# Two helices against a greasy, acid-edged ridge: a mutational note on a peroxiredoxin minibinder

## The chemical problem

The target is a peroxiredoxin from Candidatus Midichloriaceae, a member of a family of enzymes that use a reactive cysteine to break down peroxides. No binding measurements inform this note: the structures and the effects of every mutation are computed predictions.

The site poses two problems at once. Its main feature is a helix near the end of the target chain, with a greasy face flanked by acidic side chains. A binder must bury the first without leaving the second unanswered. Beside this helix lie a strand and a loop carrying positive charge, which call for different partners.

Target sequence: MNQKNEQLKIGDKAPTFESESTKGKISLTDYKDKYLVLYFYPKDATPGCTIQANEFVELYDKFQEIDTEVIGISRDSMTSHHNFCKKENIVFPLISDTDGKLCESYKVLQEKVNFGKRYVGIVRSTFIVGKDQTIHKTWYDVKASGHALNVLYAVEALKEMDEIMDE

Starting binder sequence: NERRAEFREIMQPFRAIIKELKGSGVSKKELREVARELLRPVFDFLDEAEEEESEEEEEEEEEEEEAD

Computed backbone of the complex, before any changes:
């Protein structure tokens, strides 16, 4: 009932993690010299999640040009992630959060109903974490199509302000 | 690419404001706080565009979960 009041906000400390991914074990502190995009999606190899991954893949070179890493997170197994990466040519890390602890810390879990069954699922959400390991932008409950480009523009805005301030 | 041009146009006045405040001698911490507030309309613009595009996808996402 009160889960929306607990959502992360701009300025909050980014919850830490040390998690298994398709690129090995990774942690939040591995990215302290970059902006970090963390996108949480419900399930590998489904239509919306495939669209989202493909759009991030298409834009990945642009993210790299502005010193930004992209990481996808779902509760699928590592085997599922490796298959998804192979099929969709995903070159950035996917974290396998099977116990849901990373998802829980970012407040992206919600009770859902599918075919009359209740279950806990990921609400499609994205976060920009700054070099100071704080949250710089949040999106809760987003749609996949067009989202990756909006994330890119948001990082570009953040980097442009940083550059002006550091001159 | 049309969205990129709109994005740049939205950003232009905020760049000018930040440069002016930097020259006025405000602290770096204060400048970061102002920048955060000035980016809010930019983020709102991006969020509004996303909502308009997402109506059709919302139906696909429900089908996606049913496929499980």
């Amino acid at each position: 009932m009160n889960q929306k009041n607990e959502q992360l906000k701009i300025g909050d400390k980014a919850p830490t993690f040390e998690s298994e991914s398709t690129k090995g074990k990774i942690s939040l502190t591995d990215y302290k010299d970059k902006y970090l995009v963390l996108y949480f999606y419900p399930k590998d190899a489904t239509p919306g999640c495939t669209i989202q991954a493909n759009e991030f893949v298409e834009l990945y070179d642009k993210f790299q040009e502005i010193d930004t890493e992209v990481i996808g997170i779902s509760r699928d197994s590592m085997t599922s992630h490796h298959n998804f990466c192979k099929k969709e040519n995903i070159v950035f890390p996917l974290i396998s959060d099977t116990d849901g602890k990373l998802c829980e810390s970012y407040k992206v879990l919600q009770e859902k109903v599918n075919f009359g069954k209740r279950y806990v699922g990921i609400v499609r959400s994205t976060f920009i974490v700054g070099k100071d390991q704080t949250i710089h932008k949040t999106w809760y409950d987003v749609k996949a199509s067009g989202h990756a480009l909006n994330v890119l523009y948001a990082v570009e805005a953040l980097k442009e302000m940083d550059e002006i301030m550091d001159e | 690419n049309e969205r990129r041009a709109e994005f740049r146009e939205i950003m232009q006045p905020f760049r000018a404001i930040i440069k002016e405040l930097k020259g006025s001698g405000v602290s770096k911490k204060e400048l970061r706080e102002v920048a955060r507030e000035l980016l809010r309309p930019v983020f709102d613009f991006l969020d509004e565009a996303e909502e308009e595009e997402s109506e059709e996808e919302e139906e696909e996402e429900e089908e996606e979960e049913e496929a499980d």

On the target, A154, A157, L158, M161, I164 and M165 supply the greasy surface, Y153 adds an aromatic ring, and E156, E160 and E167 supply negative charge. K137 and K143 lie on the neighboring strand and loop. The binder is a 68-residue minibinder with two helices. Its helix 1 runs along the target's acidic edge, while helix 2 places L39, F43 and L46 against the greasy surface and ends in a long, glutamate-rich tail. This starting design is the first baseline. A mutant replaces the baseline only where the text says so.

## The acidic tail and the far end of helix 1

Here E57I+E65Q is predicted to keep binding steady, so the baseline stays. Both positions are in the tail half of binder helix 2. E57 packs on target K143, A144 and S145 and hydrogen-bonds to the backbone of the latter two; I57 loses all this and makes only marginal contact with target I51. E65 forms a salt bridge with target K112, whereas Q65 packs on P42 and hydrogen-bonds to the backbone of I122. The tail's polar contacts may contribute little overall, since exchanging them changes so little.

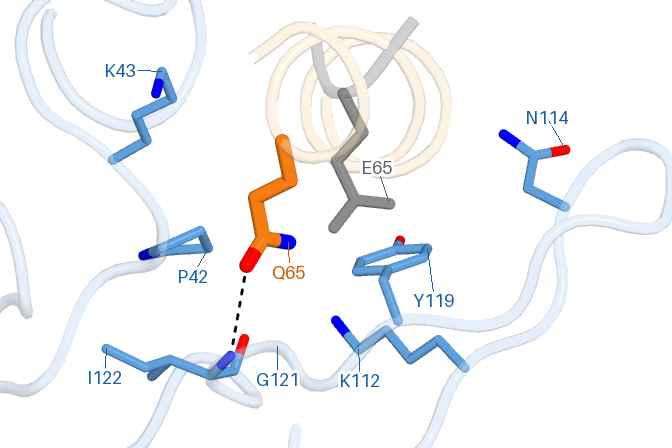
Close-up of E65Q near target residues P42, K112 and I122, with the old side chain in gray, the new one in orange and the target's residues in blue. The close-ups each come from a single predicted structure, whose polar contacts are dashed; the text follows the consensus of the predictions, so the two can differ.

F14S+K19R likely favors complex formation, and by a large predicted margin; this mutant becomes the baseline. Both residues are on binder helix 1. F14 has only marginal contact with target M161, and S14 has the same. K19 packs on target I164; R19 keeps that packing and adds a salt bridge with E167. Elsewhere, binder L38 gains packing on M161 and E57 loses its packing on A144. The added charge pair is a plausible contributor, but the two mutations come together and their shares cannot be separated.

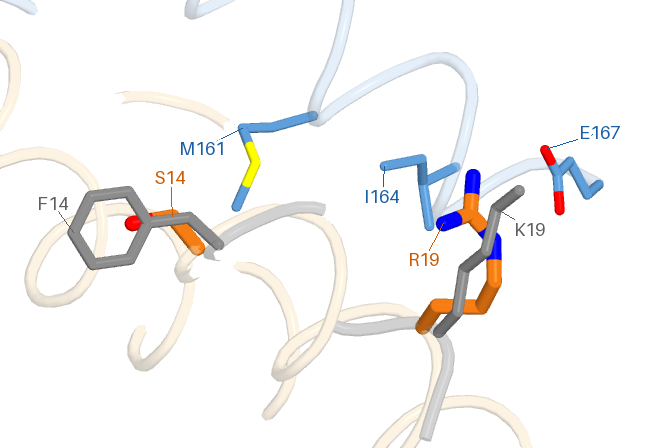
Close-up of K19R and F14S near target residues M161, I164 and E167.

E63S likely makes the binder, relative to the running best, neither tighter nor looser, and the baseline is unchanged. E63 sits in the tail of binder helix 2 with no steady target contact. S63 comes only marginally close to target N114. With so little contact before or after, a near-neutral prediction is unsurprising.

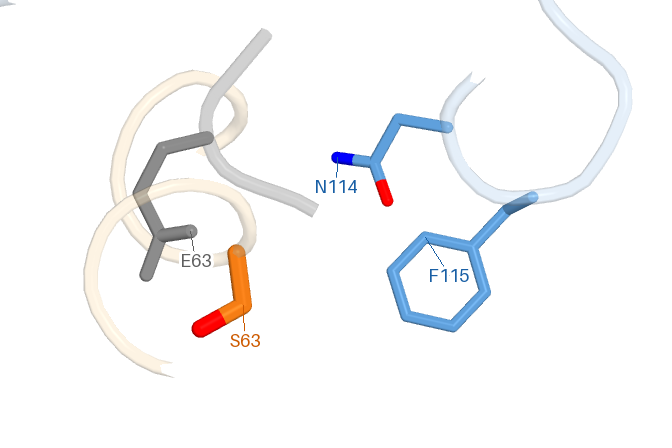
Close-up of E63S near target residues N114 and F115, with the old binder laid onto the new pose.

## The Y153 edge and the K143 loop

Consider R4Y, which tends to improve binding in the predictions; it is carried forward into the baseline. Position 4 is near the start of binder helix 1. R4 packs on target Y153 and forms a salt bridge with E156. Y4 keeps the packing but gives up the salt bridge. An aromatic side chain may suit the aromatic Y153 well enough to outweigh the lost charge pair, though the contacts alone do not prove it.

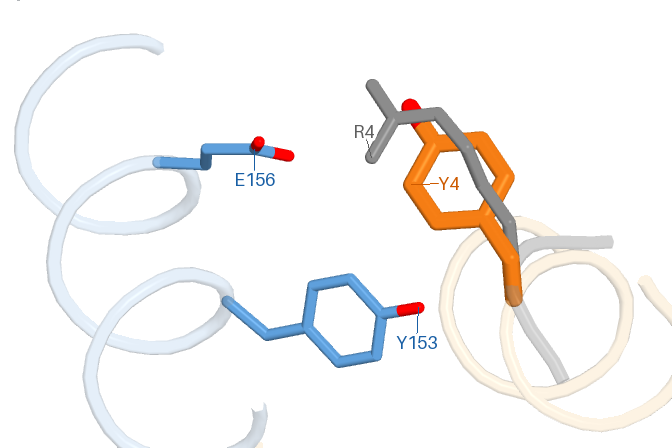
Close-up of R4Y near target residues Y153 and E156.

Here S54L is predicted to keep binding steady, and the baseline stays. Residue 54 lies on binder helix 2, facing the target's K143 loop. S54 has a marginal contact with K143, and L54 packs on it more fully. The extra contact brings no predicted gain, perhaps because a greasy side chain has little to offer a charged lysine.

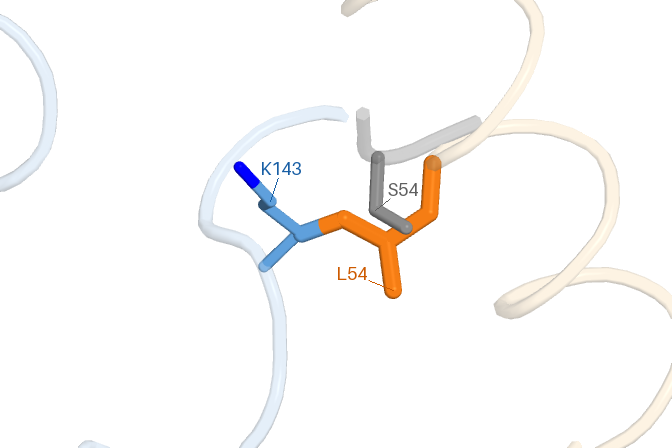
Close-up of S54L near target residue K143.

## The greasy center of helix 2

L39Q+F43W likely disfavors complex formation, and strongly so; the mutant is set aside. Both positions lie in the middle of binder helix 2. L39 packs on target A157, L158 and M161, but Q39 replaces that packing with a hydrogen bond to the backbone of A157. F43 packs on target I10, K137, A154 and L158; W43 keeps all but I10. Binder L38 also loses its packing on M161. Putting a polar side chain against a greasy patch is a likely cost, but the pair is tested together, so W43 may share the blame.

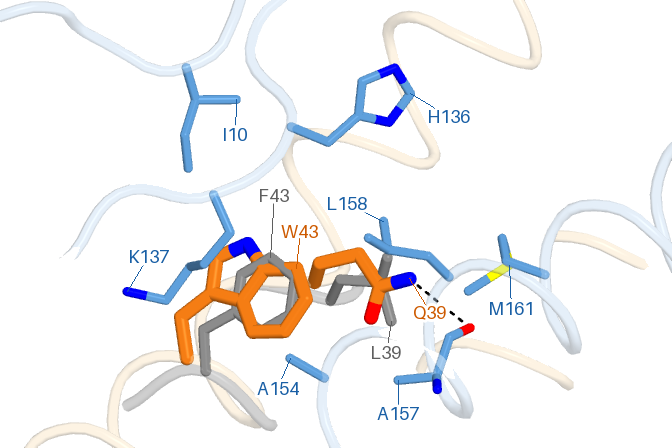
Close-up of F43W and L39Q near target residues I10, K137, A154, A157, L158 and M161.

L39N+E62V+E64Q likely makes the binder, relative to the running best, a looser binder, and the baseline is kept. N39 retains only marginal contact with target A157, L158 and M161, where L39 packs on all three. In the tail, V62 gains packing on N114 and Y119, while Q64 loses the packing that E64 has on P47. Binder Y4 gains a hydrogen bond to E156, but E58 now sits close to the like-charged D141, and L38 loses M161. The shorter, polar N39 probably fills the greasy patch poorly, although no single mutation is isolated here.

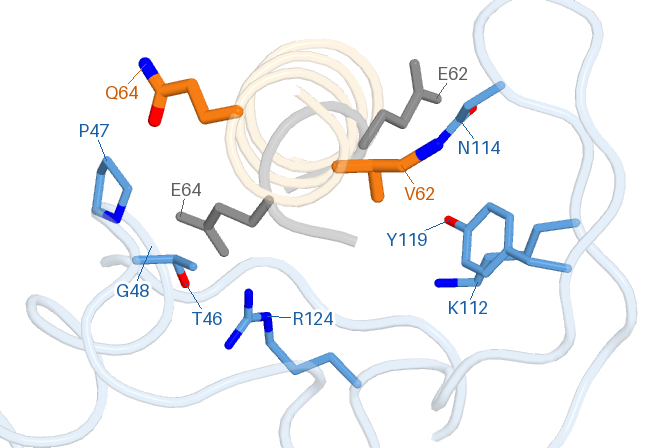
Close-up of E62V and E64Q near target residues P47, N114 and Y119.

## Helix 1 along the acidic edge

Consider F7D+E57R+E63R, which tends to worsen binding, here by a large predicted margin; it is not carried forward. F7, on binder helix 1, packs on target Y153 and A157. D7 loses both and sits near E156, which carries the same negative charge. On helix 2, R57 gives up the marginal contacts of E57 with K143 and S145, while R63 makes a hydrogen bond to N114 through its own backbone. Binder R3, R19 and K22 lose contacts with N150, I164 and E167 respectively, and I18 gains packing on M165. Losing an aromatic side chain and adding charge repulsion at position 7 would fit the drop, but the arginines are not ruled out.

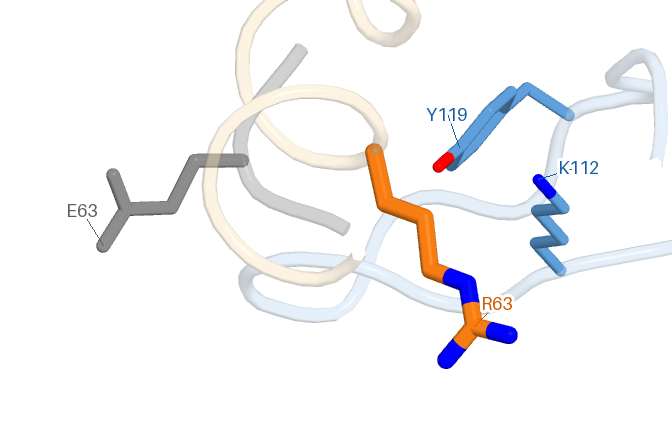
Close-up of E63R near target residues K112 and Y119, with the old binder laid onto the new pose.

Here R15I+E58Q+E61F is predicted to keep binding steady, so the baseline stays. R15, on binder helix 1, forms a salt bridge with target E160 and packs on I164. I15 packs on both but has no charge to offer E160. In the tail, Q58 gains a marginal contact with K143, and F61 loses the one E61 had. Binder L38 loses M161. At position 15, greasy packing may roughly make up for the missing salt bridge, although the other two mutations could mask a small effect.

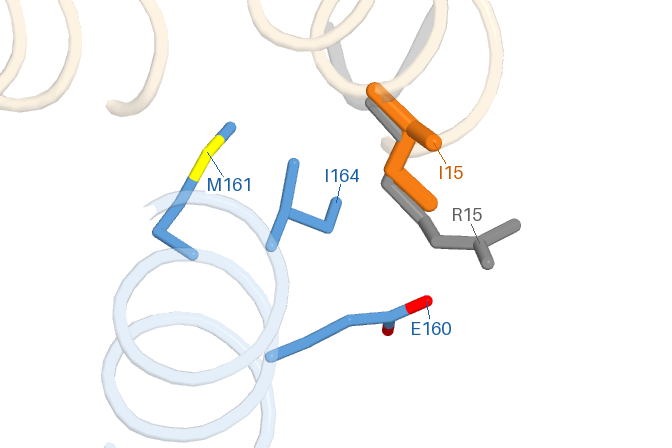
Close-up of R15I near target residues E160, M161 and I164.

## Position 50 and the loop before the target helix

R15K+E50F+D68Q likely favors complex formation, a plain predicted improvement, and it becomes the baseline. K15 keeps both the salt bridge with target E160 and the packing on I164. E50, on binder helix 2, packs on V142 and H147 and hydrogen-bonds to H147; F50 instead packs on G146, L149, N150 and Y153. Residue 68, at the chain end, has no steady target contact in either form. The binder's modelled placement also moves: Y4 gains a hydrogen bond to E156 and D47 one to N150, while R3 loses its hydrogen bond to N150, F43 its packing on I10 and L46 its packing on N150. The largest direct change is at position 50, where an aromatic ring reaches greasy and aromatic neighbors, but the gain belongs formally to the set.

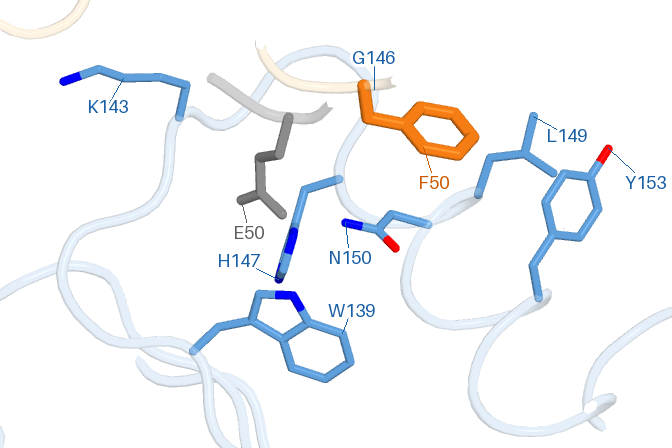
Close-up of E50F near target residues G146, H147, L149, N150 and Y153.

## Position 7 and its neighbors

F7M+L38M+E66N likely makes the binder, relative to the running best, a looser binder, and the baseline stands. M7 keeps the packing on target Y153 but loses A157. M38 has only marginal contact with M161, where L38 packs, and residue 66 touches nothing steadily before or after. As the placement shifts, F50 loses L149 and Y153 and R32 loses M165, while F43 gains I10 and L46 gains A154. Weaker packing at positions 7 and 38 could explain the result, but this mutant cannot divide it between them.

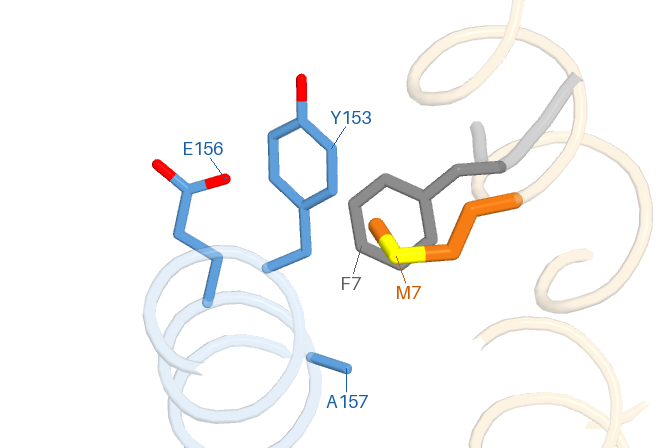
Close-up of F7M near target residues Y153, E156 and A157.

Consider L46S+A67T, which tends to worsen binding, again by a large predicted margin; the baseline is kept. L46, on binder helix 2, packs on target Y153, while S46 has only marginal contact with N150. Residue 67 has no steady contact in either form. The placement shifts, costing Y4 its hydrogen bond to E156 and both M11 and L38 their packing on M161; R3 gains packing on Y153 and R32 a salt bridge with D162. A small polar side chain probably leaves the greasy surface underfilled, which makes L46S the likelier cause.

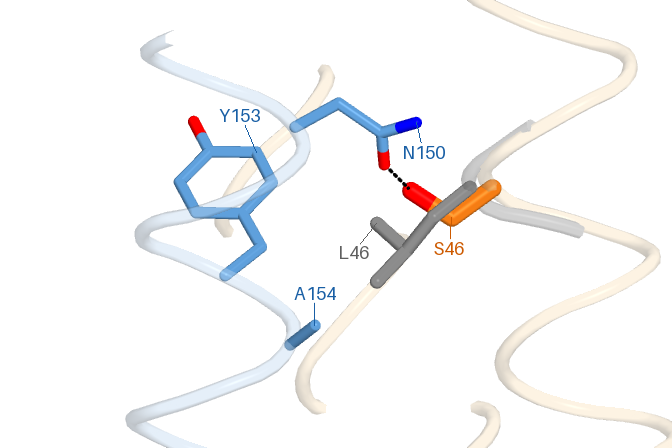
Close-up of L46S near target residues N150, Y153 and A154.

Here E63S, now placed on the newer baseline, is predicted to keep binding steady, and nothing is carried forward. Neither E63 nor S63 has a steady target contact, and the only notable change is that binder E57 gains packing on A144. The position appears to lie outside the working interface.

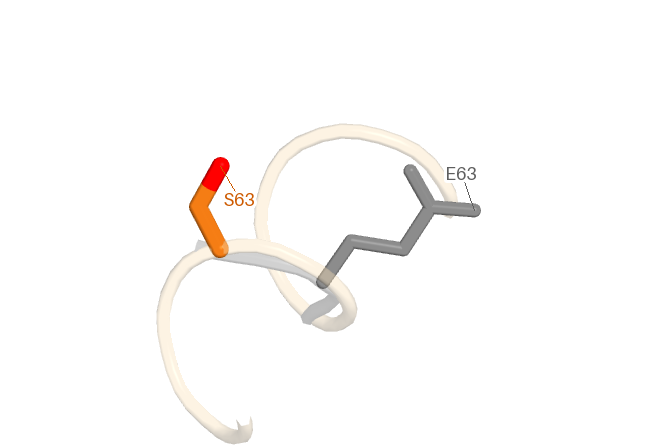
Close-up of E63S, with no target residue close enough to be drawn.

F7M alone likely disfavors complex formation, a plain predicted loss, so F7 stays in the baseline. M7 packs on target Y153 but no longer on A157. With the shift in placement, Y4 loses its hydrogen bond to E156, L38 its packing on M161 and F50 its packing on L149; F43 gains I10 and L46 gains A154. Because this mutation stands by itself, the loss can be assigned to it. The aromatic ring of phenylalanine seems to suit this spot better than methionine's flexible chain.

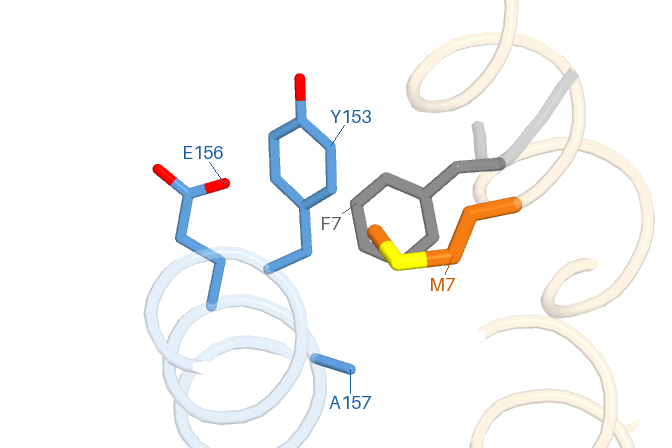
Close-up of F7M, as a single mutation, near target residues Y153, E156 and A157.

E63S+E64S likely makes the binder, relative to the running best, neither tighter nor looser, and the baseline is unchanged. S63 comes marginally near target N114, and residue 64 has no steady contact before or after. Removing two negative charges from this part of the tail has no clear predicted cost.

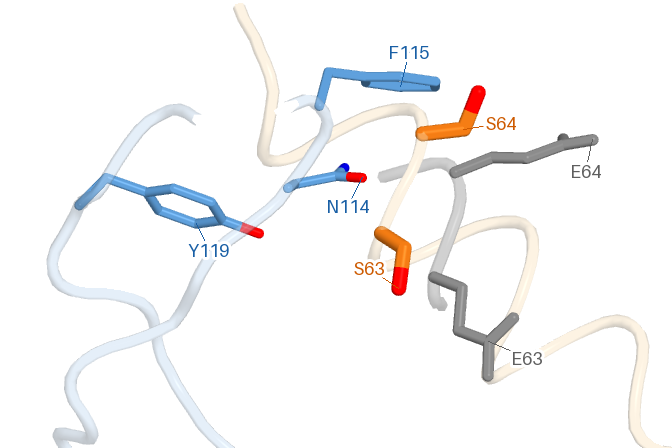
Close-up of E63S and E64S near target residues N114, F115 and Y119, with the old binder laid onto the new pose.

Consider F7M+R36Q+E66D, which tends to worsen binding in the predictions; the baseline is retained. M7 again keeps target Y153 and loses A157. Q36 packs on target I10 as R36 does. D66 gains packing on N114, a hydrogen bond to N114 through its own backbone and another to Y119. R3 and F43 also gain contacts, but Y4 loses its hydrogen bond to E156, R32 its packing on M165 and A35 its packing on M161. New tail contacts evidently do not rescue the set, and F7M, unfavorable by itself, is the likeliest source of the loss.

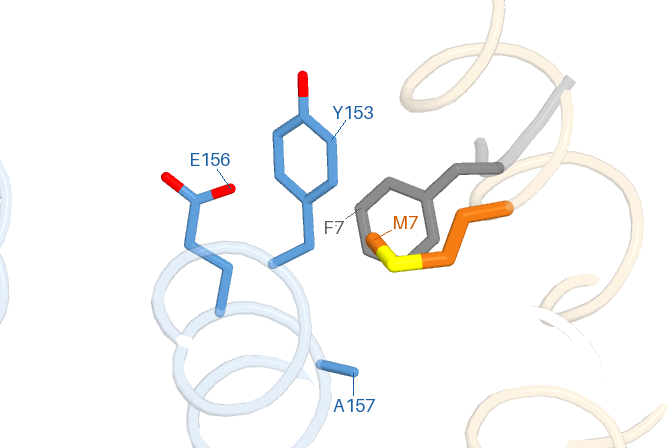
Close-up of F7M, made alongside R36Q and E66D, near target residues Y153, E156 and A157.

## The final complex and what the site wants

The overall best is the R15K+E50F+D68Q mutant, which also carries F14S, K19R and R4Y. It is predicted to bind far better than the starting design, through a confidently modelled interface.

Final binder sequence: NERYAEFREIMQPSKAIIRELKGSGVSKKELREVARELLRPVFDFLDEAFEEESEEEEEEEEEEEEAQ

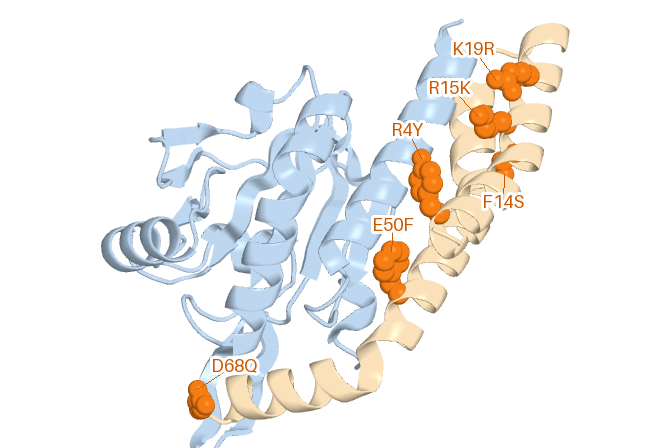
The whole final complex, with the target in pale blue, the binder in pale orange and the side chains that differ from the start as orange spheres.

The predictions favor a binder that fills the greasy face of the target helix first. Position 7 wants phenylalanine: methionine is worse even alone, and aspartate appears only in a much worse set. Position 46 favors a greasy side chain such as leucine over serine. Position 39 probably does too, since glutamine and asparagine both occur in losing sets. F43 belongs to the same packed surface, but the case against tryptophan there is unproven.

Around that core, the predictions favor tyrosine at position 4, beside target Y153, and probably phenylalanine at position 50, near L149 and Y153. Along the acidic edge, basic residues suit the target's glutamates: K15 and R8 pair with E160 in the final model. Yet position 15 also tolerates isoleucine within a neutral set, so charge there looks helpful rather than essential. Arginine at position 19 arrives with a large gain, shared with F14S.

The glutamate-rich tail matters less. Serine at position 63 is neutral each time it is tried, and contacts gained farther along the tail do not offset losses in the core. The main things to avoid are polar or undersized side chains against the greasy face, and negative charge beside E156.